Biochemist: What are we starting from, and how does it sit on the target?

Structural biologist: The target is the antagonist protein RsbS from Rhodospirillales, possibly just one domain of it, and the binder is a helical minibinder of 63 residues. Every structure and binding outcome here is computed, and none is measured.

Biochemist: The target sequence is: MEGVHILTVEGVLVVTLPGVTDDRMAERLVEEVAGRLVEHRARAVVIDVSNARLIDSFMGRVLEQMARTARLMGVEPMLTGMRPEVAITLIELGMTLGGIATALSLEHGLARLRERAGGRS

The starting binder is: SAAREIIEELLEFFFGLLDKSDEEVKEKMEKIVEEAREKGLSPELVHAALEQIVFRYKKKQEQ

The predicted pose of the binder on its target:
């Protein structure tokens, strides 16, 4: 899957999106992430979109679907590094991304998930 | 449209708040988020956008 990187850090599945995404990537992303969440028994999934300059309505719906699936599996979903122009596009498209926590960067997101595991949040 | 109105506020926020104190920035962000909620838009997305604007602006200032 071109430009998408998936790795596990401290029980958190980290998915990094490329600068440009398409429908084929979105479809494969859902399948691969779901499999990896089970395989690694992840407690959270972080989708880092800091490199993404464009996210269309299809990818937005895919992200919402992935978040719903993660929650059903007991996995905390989080979106990190969303550029303002990407957020604006999602607002224009009427997306809510309800139930997905956000963080300023991958580093901030991982730090927050680490604090939550320690019961300090 | 409501979305366009809020987007214009985000752009004005970006260009018009360069010399504001942290407290003034926070107050403006809260007003924009509340306006978005009243207009039926996602306050979470609008808040995330505002946080990113501030974060990226401050990071650039450190350079």
């Amino acid at each position: 899957m071109e430009g998408v990187h998936i790795l596990t850090v401290e029980g958190v599945l980290v998915v990094t999106l490329p600068g440009v995404t398409d429908d084929r990537m979105a479809e494969r992303l859902v399948e691969e992430v779901a499999g990896r969440l089970v395989e690694h028994r992840a407690r959270a999934v972080v989708i880092d979109v800091s490199n993404a300059r464009l996210i269309d309505s299809f990818m937005g719906r895919v992200l919402e679907q992935m978040a719903r699936t993660a929650r059903l599996m007991g996995v905390e979903p989080m979106l990190t590094g969303m550029r303002p122009e990407v957020a604006i596009t999602l607002i224009e498209l009427g997306m809510t991304l309800g139930g997905i926590a956000t963080a300023l960067s991958l580093e901030h997101g991982l730090a927050r998930l680490r604090e939550r595991a320690g019961g300090r949040s | 449209s409501a979305a366009r109105e809020i987007i214009e506020e985000l752009l004005e926020f970006f260009f018009g708040l360069l010399d504001k104190s942290d407290e003034e920035v926070k107050e403006k962000m809260e007003k924009i988020v509340e306006e978005a909620r009243e207009k039926g838009l996602s306050p979470e997305l609008v808040h995330a956008a505002l946080e990113q604007i501030v974060f990226r602006y401050k990071k650039k200032q450190e350079q």

Which residues meet?

Structural biologist: The binder mostly uses helix 3. Its L45 nestles among target M82, L90, I91, M95, T96 and L97, while its Q52, I53 and R56 gather around target P84. Binder A48 rests on target T102, and binder F55 on target L104 and H108. From helix 1, I7 reaches target I88 and E92.

Biochemist: Does the variant with binder changes A3L, E51T and R56D gain or lose predicted affinity?

Structural biologist: It loses a great deal. In the starting design, our template, R56 hydrogen-bonds to the backbone of target G81 and lies against P84 and the like-charged R83. A3 and E51 graze target I91 and L104, respectively. The variant has no reliable placement, so I can't single out a cause.

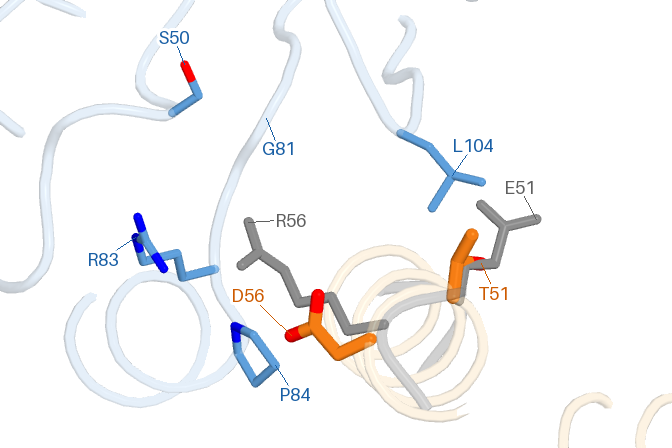
R56D and E51T near target G81, R83, P84 and L104, with old side chains gray, new ones orange and target residues blue. Only one of the repeated predictions is pictured each time, with dashes for its possible hydrogen bonds; the discussion ignores those that don't recur across predictions.

Biochemist: With L45D, V46G and E51Y, is binding predicted to be tighter or looser?

Structural biologist: Far looser, with no dependable pose. V46 and E51 only skim the target, but L45 fills a hydrophobic patch. Burying aspartate there is probably costly, and glycine may weaken helix 3, though these effects aren't separated.

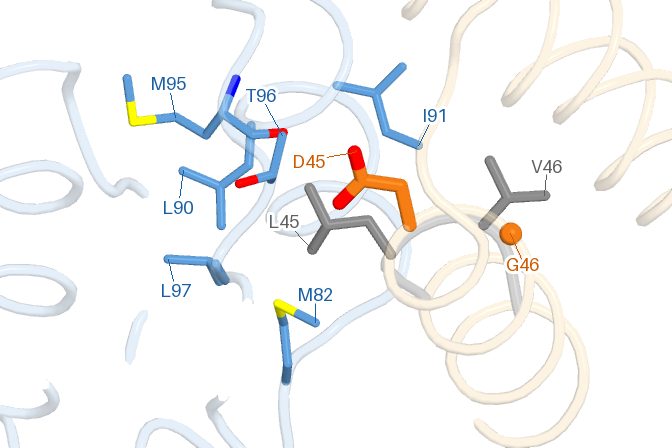
L45D and V46G, overlaid on the template's pose, near target M82, L90, I91 and L97.

Biochemist: If L10S, A48V and R56M go in, is the modelled complex more or less stable?

Structural biologist: Less stable. S10 gives up leucine's light contact with target I88 and I91. V48 adds target M82, while M56 keeps P84 but loses the G81 hydrogen bond. Elsewhere, binder S1 gains a hydrogen bond and S42 loses one. The losses seem to outweigh the gains.

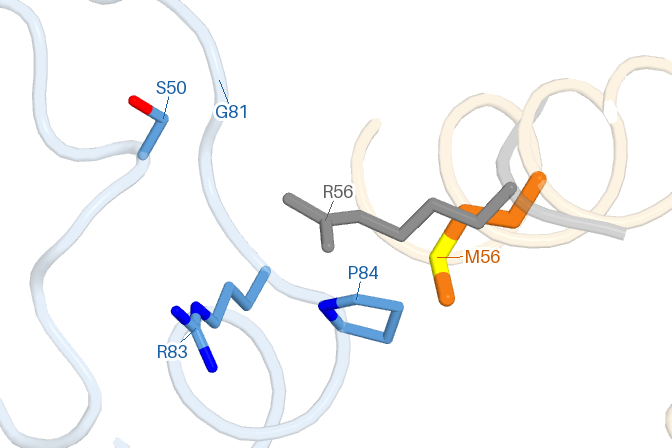
R56M beside target G81, R83 and P84.

Biochemist: True or false: with L11Y, predicted binding falls below the template's.

Structural biologist: False; it improves, and this becomes the template. On helix 1, L11 has no consistent target contact, whereas tyrosine just reaches target I88. The longer side chain may extend the interface's edge, although so light a touch explains little.

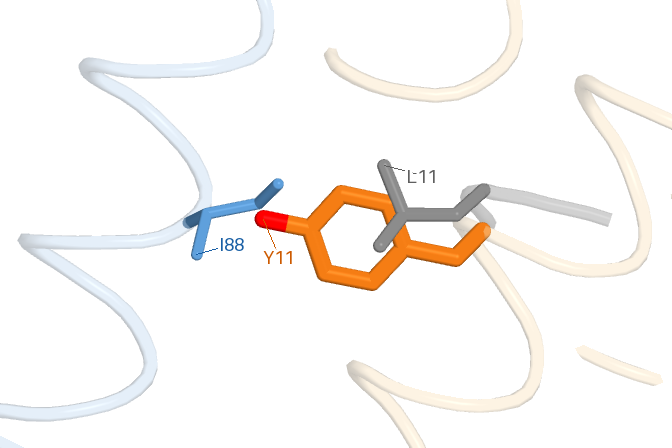
L11Y beside target I88.

Biochemist: Does I53Y gain or lose affinity?

Structural biologist: It gains predicted affinity, so we carry it forward. Both side chains lie against target P84, and binder E51 now settles against target L104. Aromatic rings often stack well on proline, which may be the advantage.

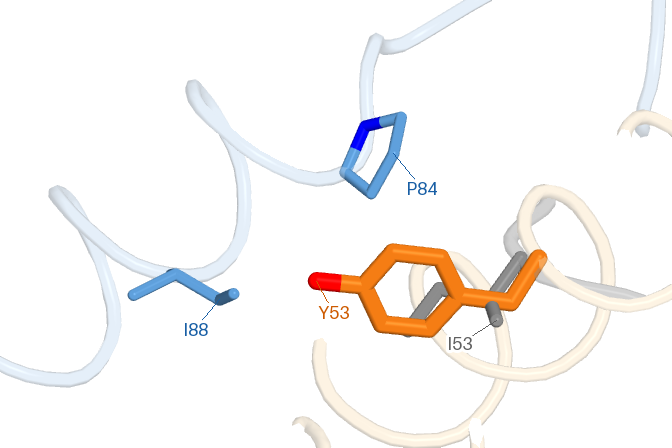
I53Y near target P84 and I88.

Biochemist: Do A3P, E8N and F55E make binding tighter or looser?

Structural biologist: Much looser in the prediction. Position 3 still grazes target I91, position 8 stays uninvolved, and position 55 still meets target L104. The losses lie elsewhere: binder L10 no longer rests on target I88, nor L45 on target L97. That suggests subtly altered seating.

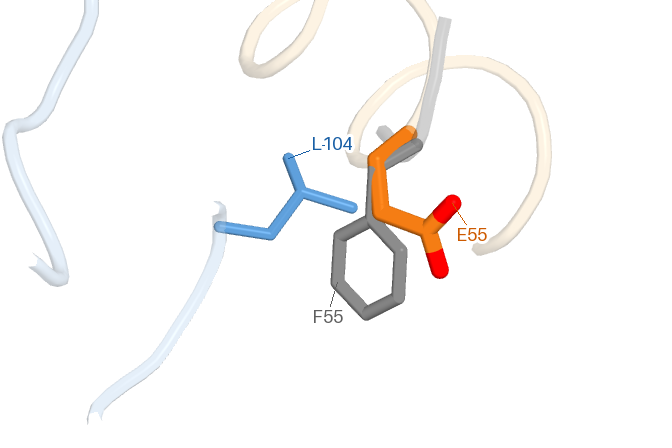
F55E beside target L104.

Biochemist: Would A3P and F55E with V46A make the complex more or less stable?

Structural biologist: Far less stable, as modelled. In the template, V46 presses on target I91, A3 brushes it, and F55 covers target L104. Trimming valine and swapping a ring for a charge could weaken that hydrophobic contact, but the variant's position is too uncertain to tell.

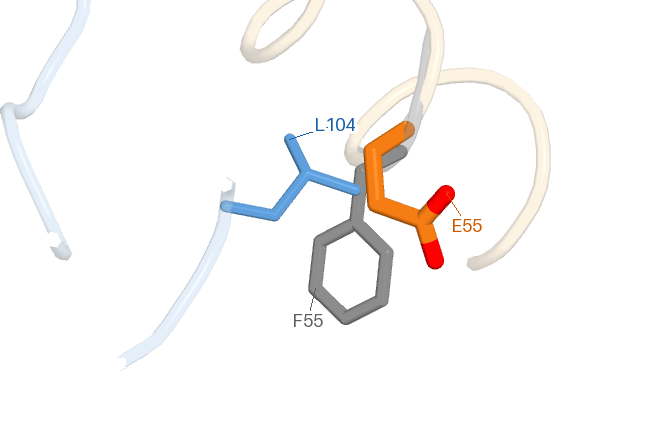
The F55E change with target L104.

Biochemist: True or false: A2P, A3P and V46A weaken predicted binding.

Structural biologist: True, and severely. Neither proline holds a target contact, and A46 retains only a trace of valine's contact with target I91, although binder F14 gains target P84. Consecutive prolines might disturb the start of helix 1, but no change is isolated.

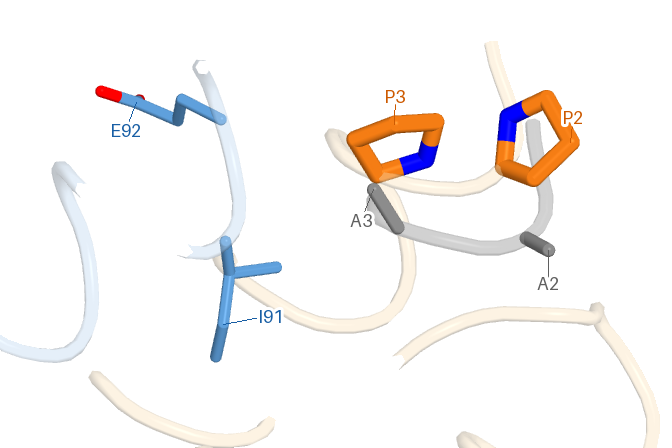
A2P and A3P near target I91 and E92.

Biochemist: Is affinity gained or lost with A3P, L10I and D22E?

Structural biologist: Gained, by prediction, and all three join the template. P3 brushes target I91 and now E92. I10 sits more lightly on target I88 than leucine does, while binder Y53 gains contact with I88. Position 22, on helix 2, stays out of the interface. Repacking around I88 may help, and P3 is evidently tolerable in this company.

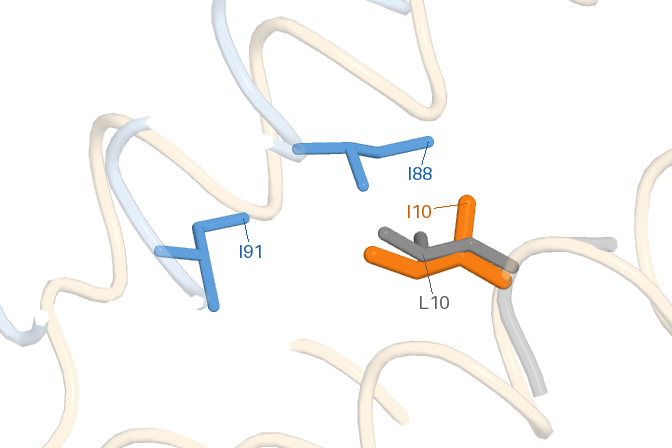
L10I beside target I88 and I91.

Biochemist: Does R56Q bind more tightly or more loosely?

Structural biologist: Neither; predicted binding is about the same, and the template keeps arginine. R56 now forms a salt bridge with target E85. Glutamine loses that but still leans on target P84, suggesting that the charge pair adds little overall.

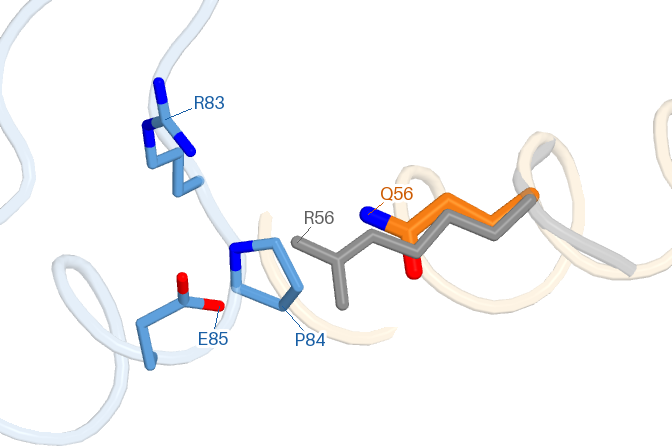
R56Q near target R83, P84 and E85.

Biochemist: With F55E alone, is the complex more or less stable?

Structural biologist: About equally stable in the model, so F55 stays. Glutamate also lies against target L104, perhaps through its methylene groups. The ring seems dispensable here, which cautions against blaming F55E alone for the earlier losses.

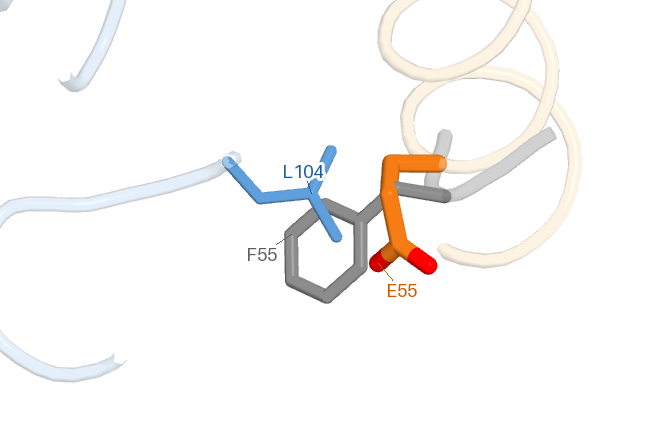
F55E next to target L104.

Biochemist: True or false: V46F, F55I and R56W reduce predicted affinity.

Structural biologist: True, by a wide margin. The original residues contact target I91, L104, P84 and E85, but the variant finds no convincing arrangement. Bulky rings at binder positions 46 and 56 might crowd the interface, though that is conjecture.

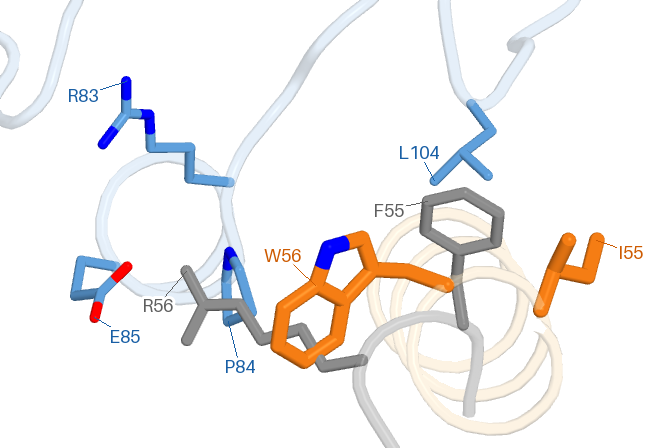
R56W and F55I near target R83, P84, E85 and L104.

Biochemist: Does the I10L, Q52A and V54Y variant gain or lose affinity?

Structural biologist: It loses predicted affinity. Q52 hydrogen-bonds to the backbones of target M82 and L104, whereas alanine lacks the amide and keeps only contact with P84. Binder Y53 also loses target I88. Contacts at positions 10 and 54 are unchanged, making Q52A the likeliest cause, though unproven.

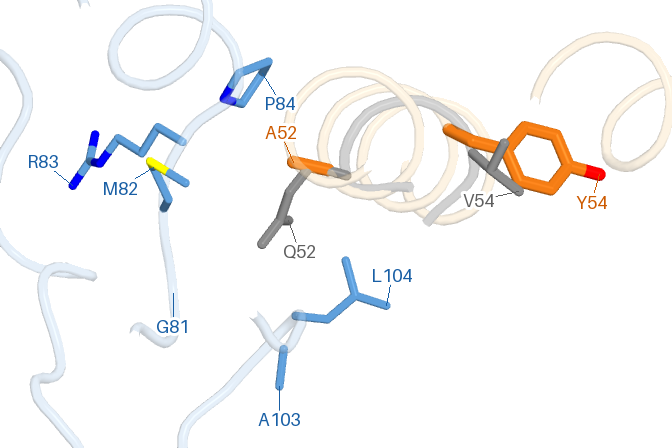
Q52A and V54Y near target M82, P84 and L104.

Biochemist: With F14K, V46A and V54A, is binding tighter or looser?

Structural biologist: Tighter, as computed, and this is the new template. Positions 14 and 54 have no lasting target contact before or after. A46 eases away from target I91, and binder Q52 loses its packing against target M82, while binder I10 settles onto target I88. These contacts don't clearly explain the gain.

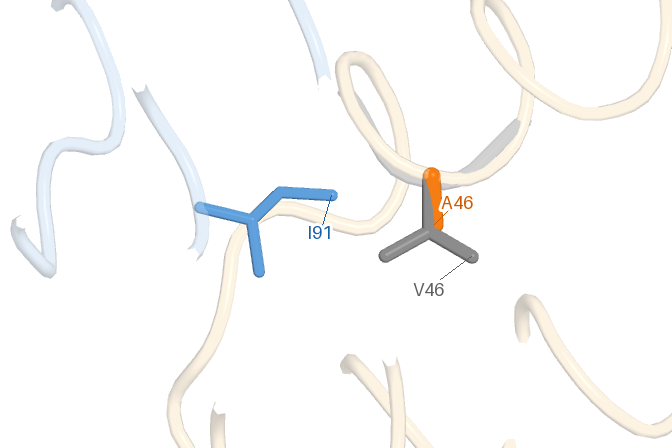
V46A beside target I91.

Biochemist: Would E44F, A46V and A49V leave the complex more or less stable?

Structural biologist: Much less stable by prediction, despite added contacts. F44 keeps target G99 and I100, adding A101 and a backbone hydrogen bond to T102. V46 presses on target I91, and V49 reaches beyond target P84 to A87 and I88. However, binder I10 loses I88. Extra bulk on helix 3 may hold helix 1 away.

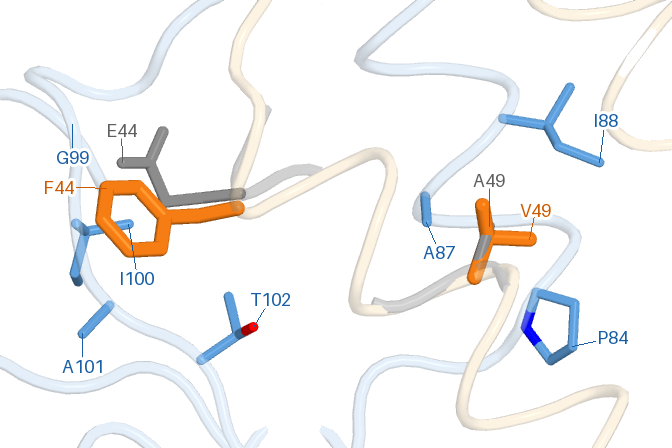
E44F and A49V near target P84, A87, I88 and G99 to T102.

Biochemist: True or false: S42D is expected to bind less well than the template.

Structural biologist: True. This loop residue rests on target T96 either way. Aspartate adds a hydrogen bond to the backbone of target L97, and binder E44 adds one to target T102, but I10 again loses target I88. The new bonds may not repay that loss and the cost of stripping water from a charge.

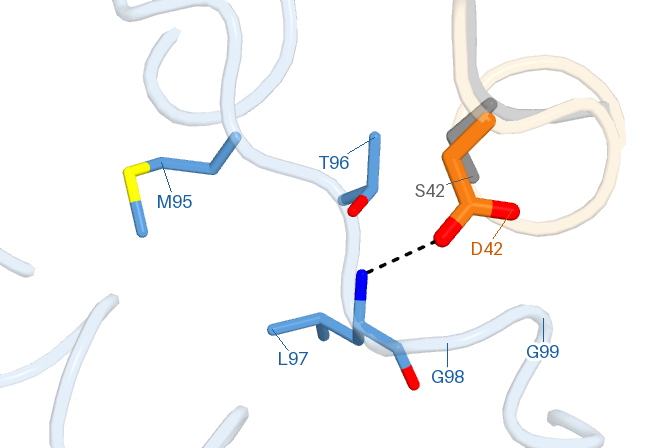
S42D beside target M95 to G99.

Biochemist: Does L18D gain or lose affinity?

Structural biologist: Neither, in the prediction, and the template stands. Neither side chain at this loop position engages the target, which probably explains why a charge is tolerated. Binder E44 loses contact with target I100 at no evident cost.

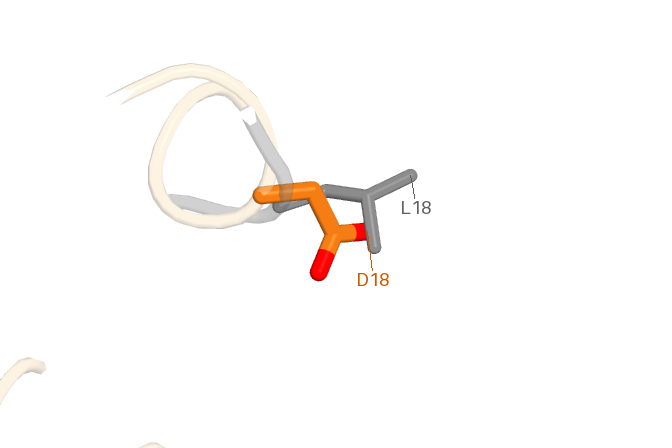
L18D, with no target residue close enough to draw.

Biochemist: Do L45V, A49V and E51A give tighter or looser binding?

Structural biologist: Far looser predicted binding, without a trustworthy pose. In the template, L45 reaches target M82, L90, I91 and L97, A49 sits against target P84, and E51 against target L104. Valine may be too short at 45 and too bulky at 49, and it favors helices less than either residue it replaces.

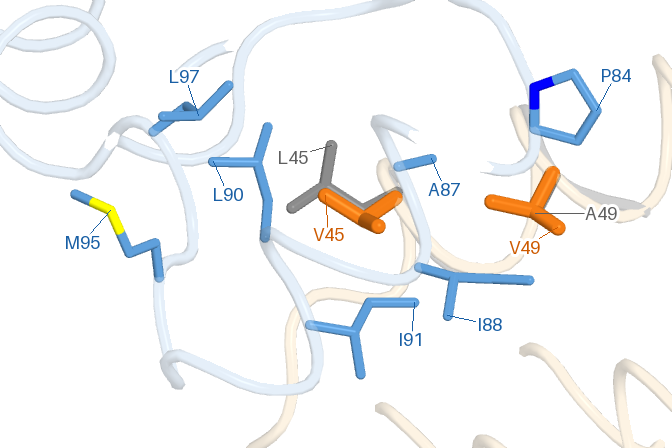
L45V and A49V, overlaid on the template's pose, near target P84, I88, L90, I91 and L97.

Biochemist: Which design is best overall?

Structural biologist: The one carrying A3P, L10I, L11Y, F14K, D22E, V46A, I53Y and V54A. It is predicted to bind far better than the start, with a confidently modelled interface.

Its sequence is: SAPREIIEEIYEFKFGLLDKSEEEVKEKMEKIVEEAREKGLSPELAHAALEQYAFRYKKKQEQ

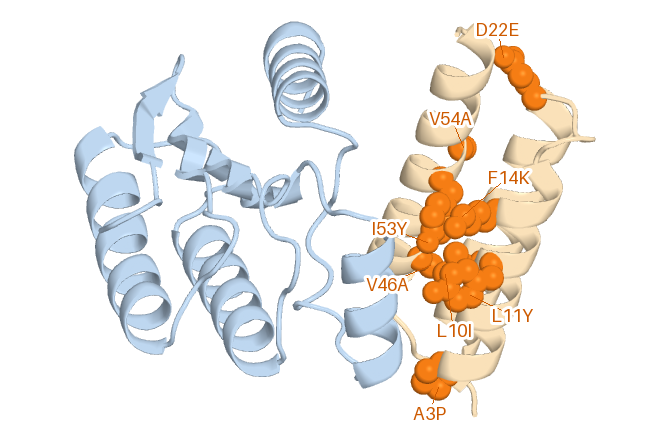
The final complex, with the target pale blue, the binder pale orange and side chains that differ from the start as orange spheres.

Biochemist: So what does this target want from a binder?

Structural biologist: The predictions favor close hydrophobic cover of target P84, I88, I91 and the neighboring loops. On binder helix 3, that means leucine at 45 for the hydrophobic patch, glutamine at 52 for the backbone of target M82 and L104, and tyrosine at 53 against target P84 and I88, with small residues at 48 and 49. On helix 1, I7, I10 and Y11 cover target I88. The two tyrosines are individually supported, while the case for L45, Q52 and the small residues comes from combined changes.

Binder position 55 tolerates glutamate, 56 glutamine and 18 aspartate, whereas P3 and A46 appear in both gains and heavy losses. The predictions disfavor aspartate at 42, and combinations that charge or shorten L45, replace E51, remove the Q52 amide or add bulk along the binding face of helix 3, even when that bulk makes new contacts.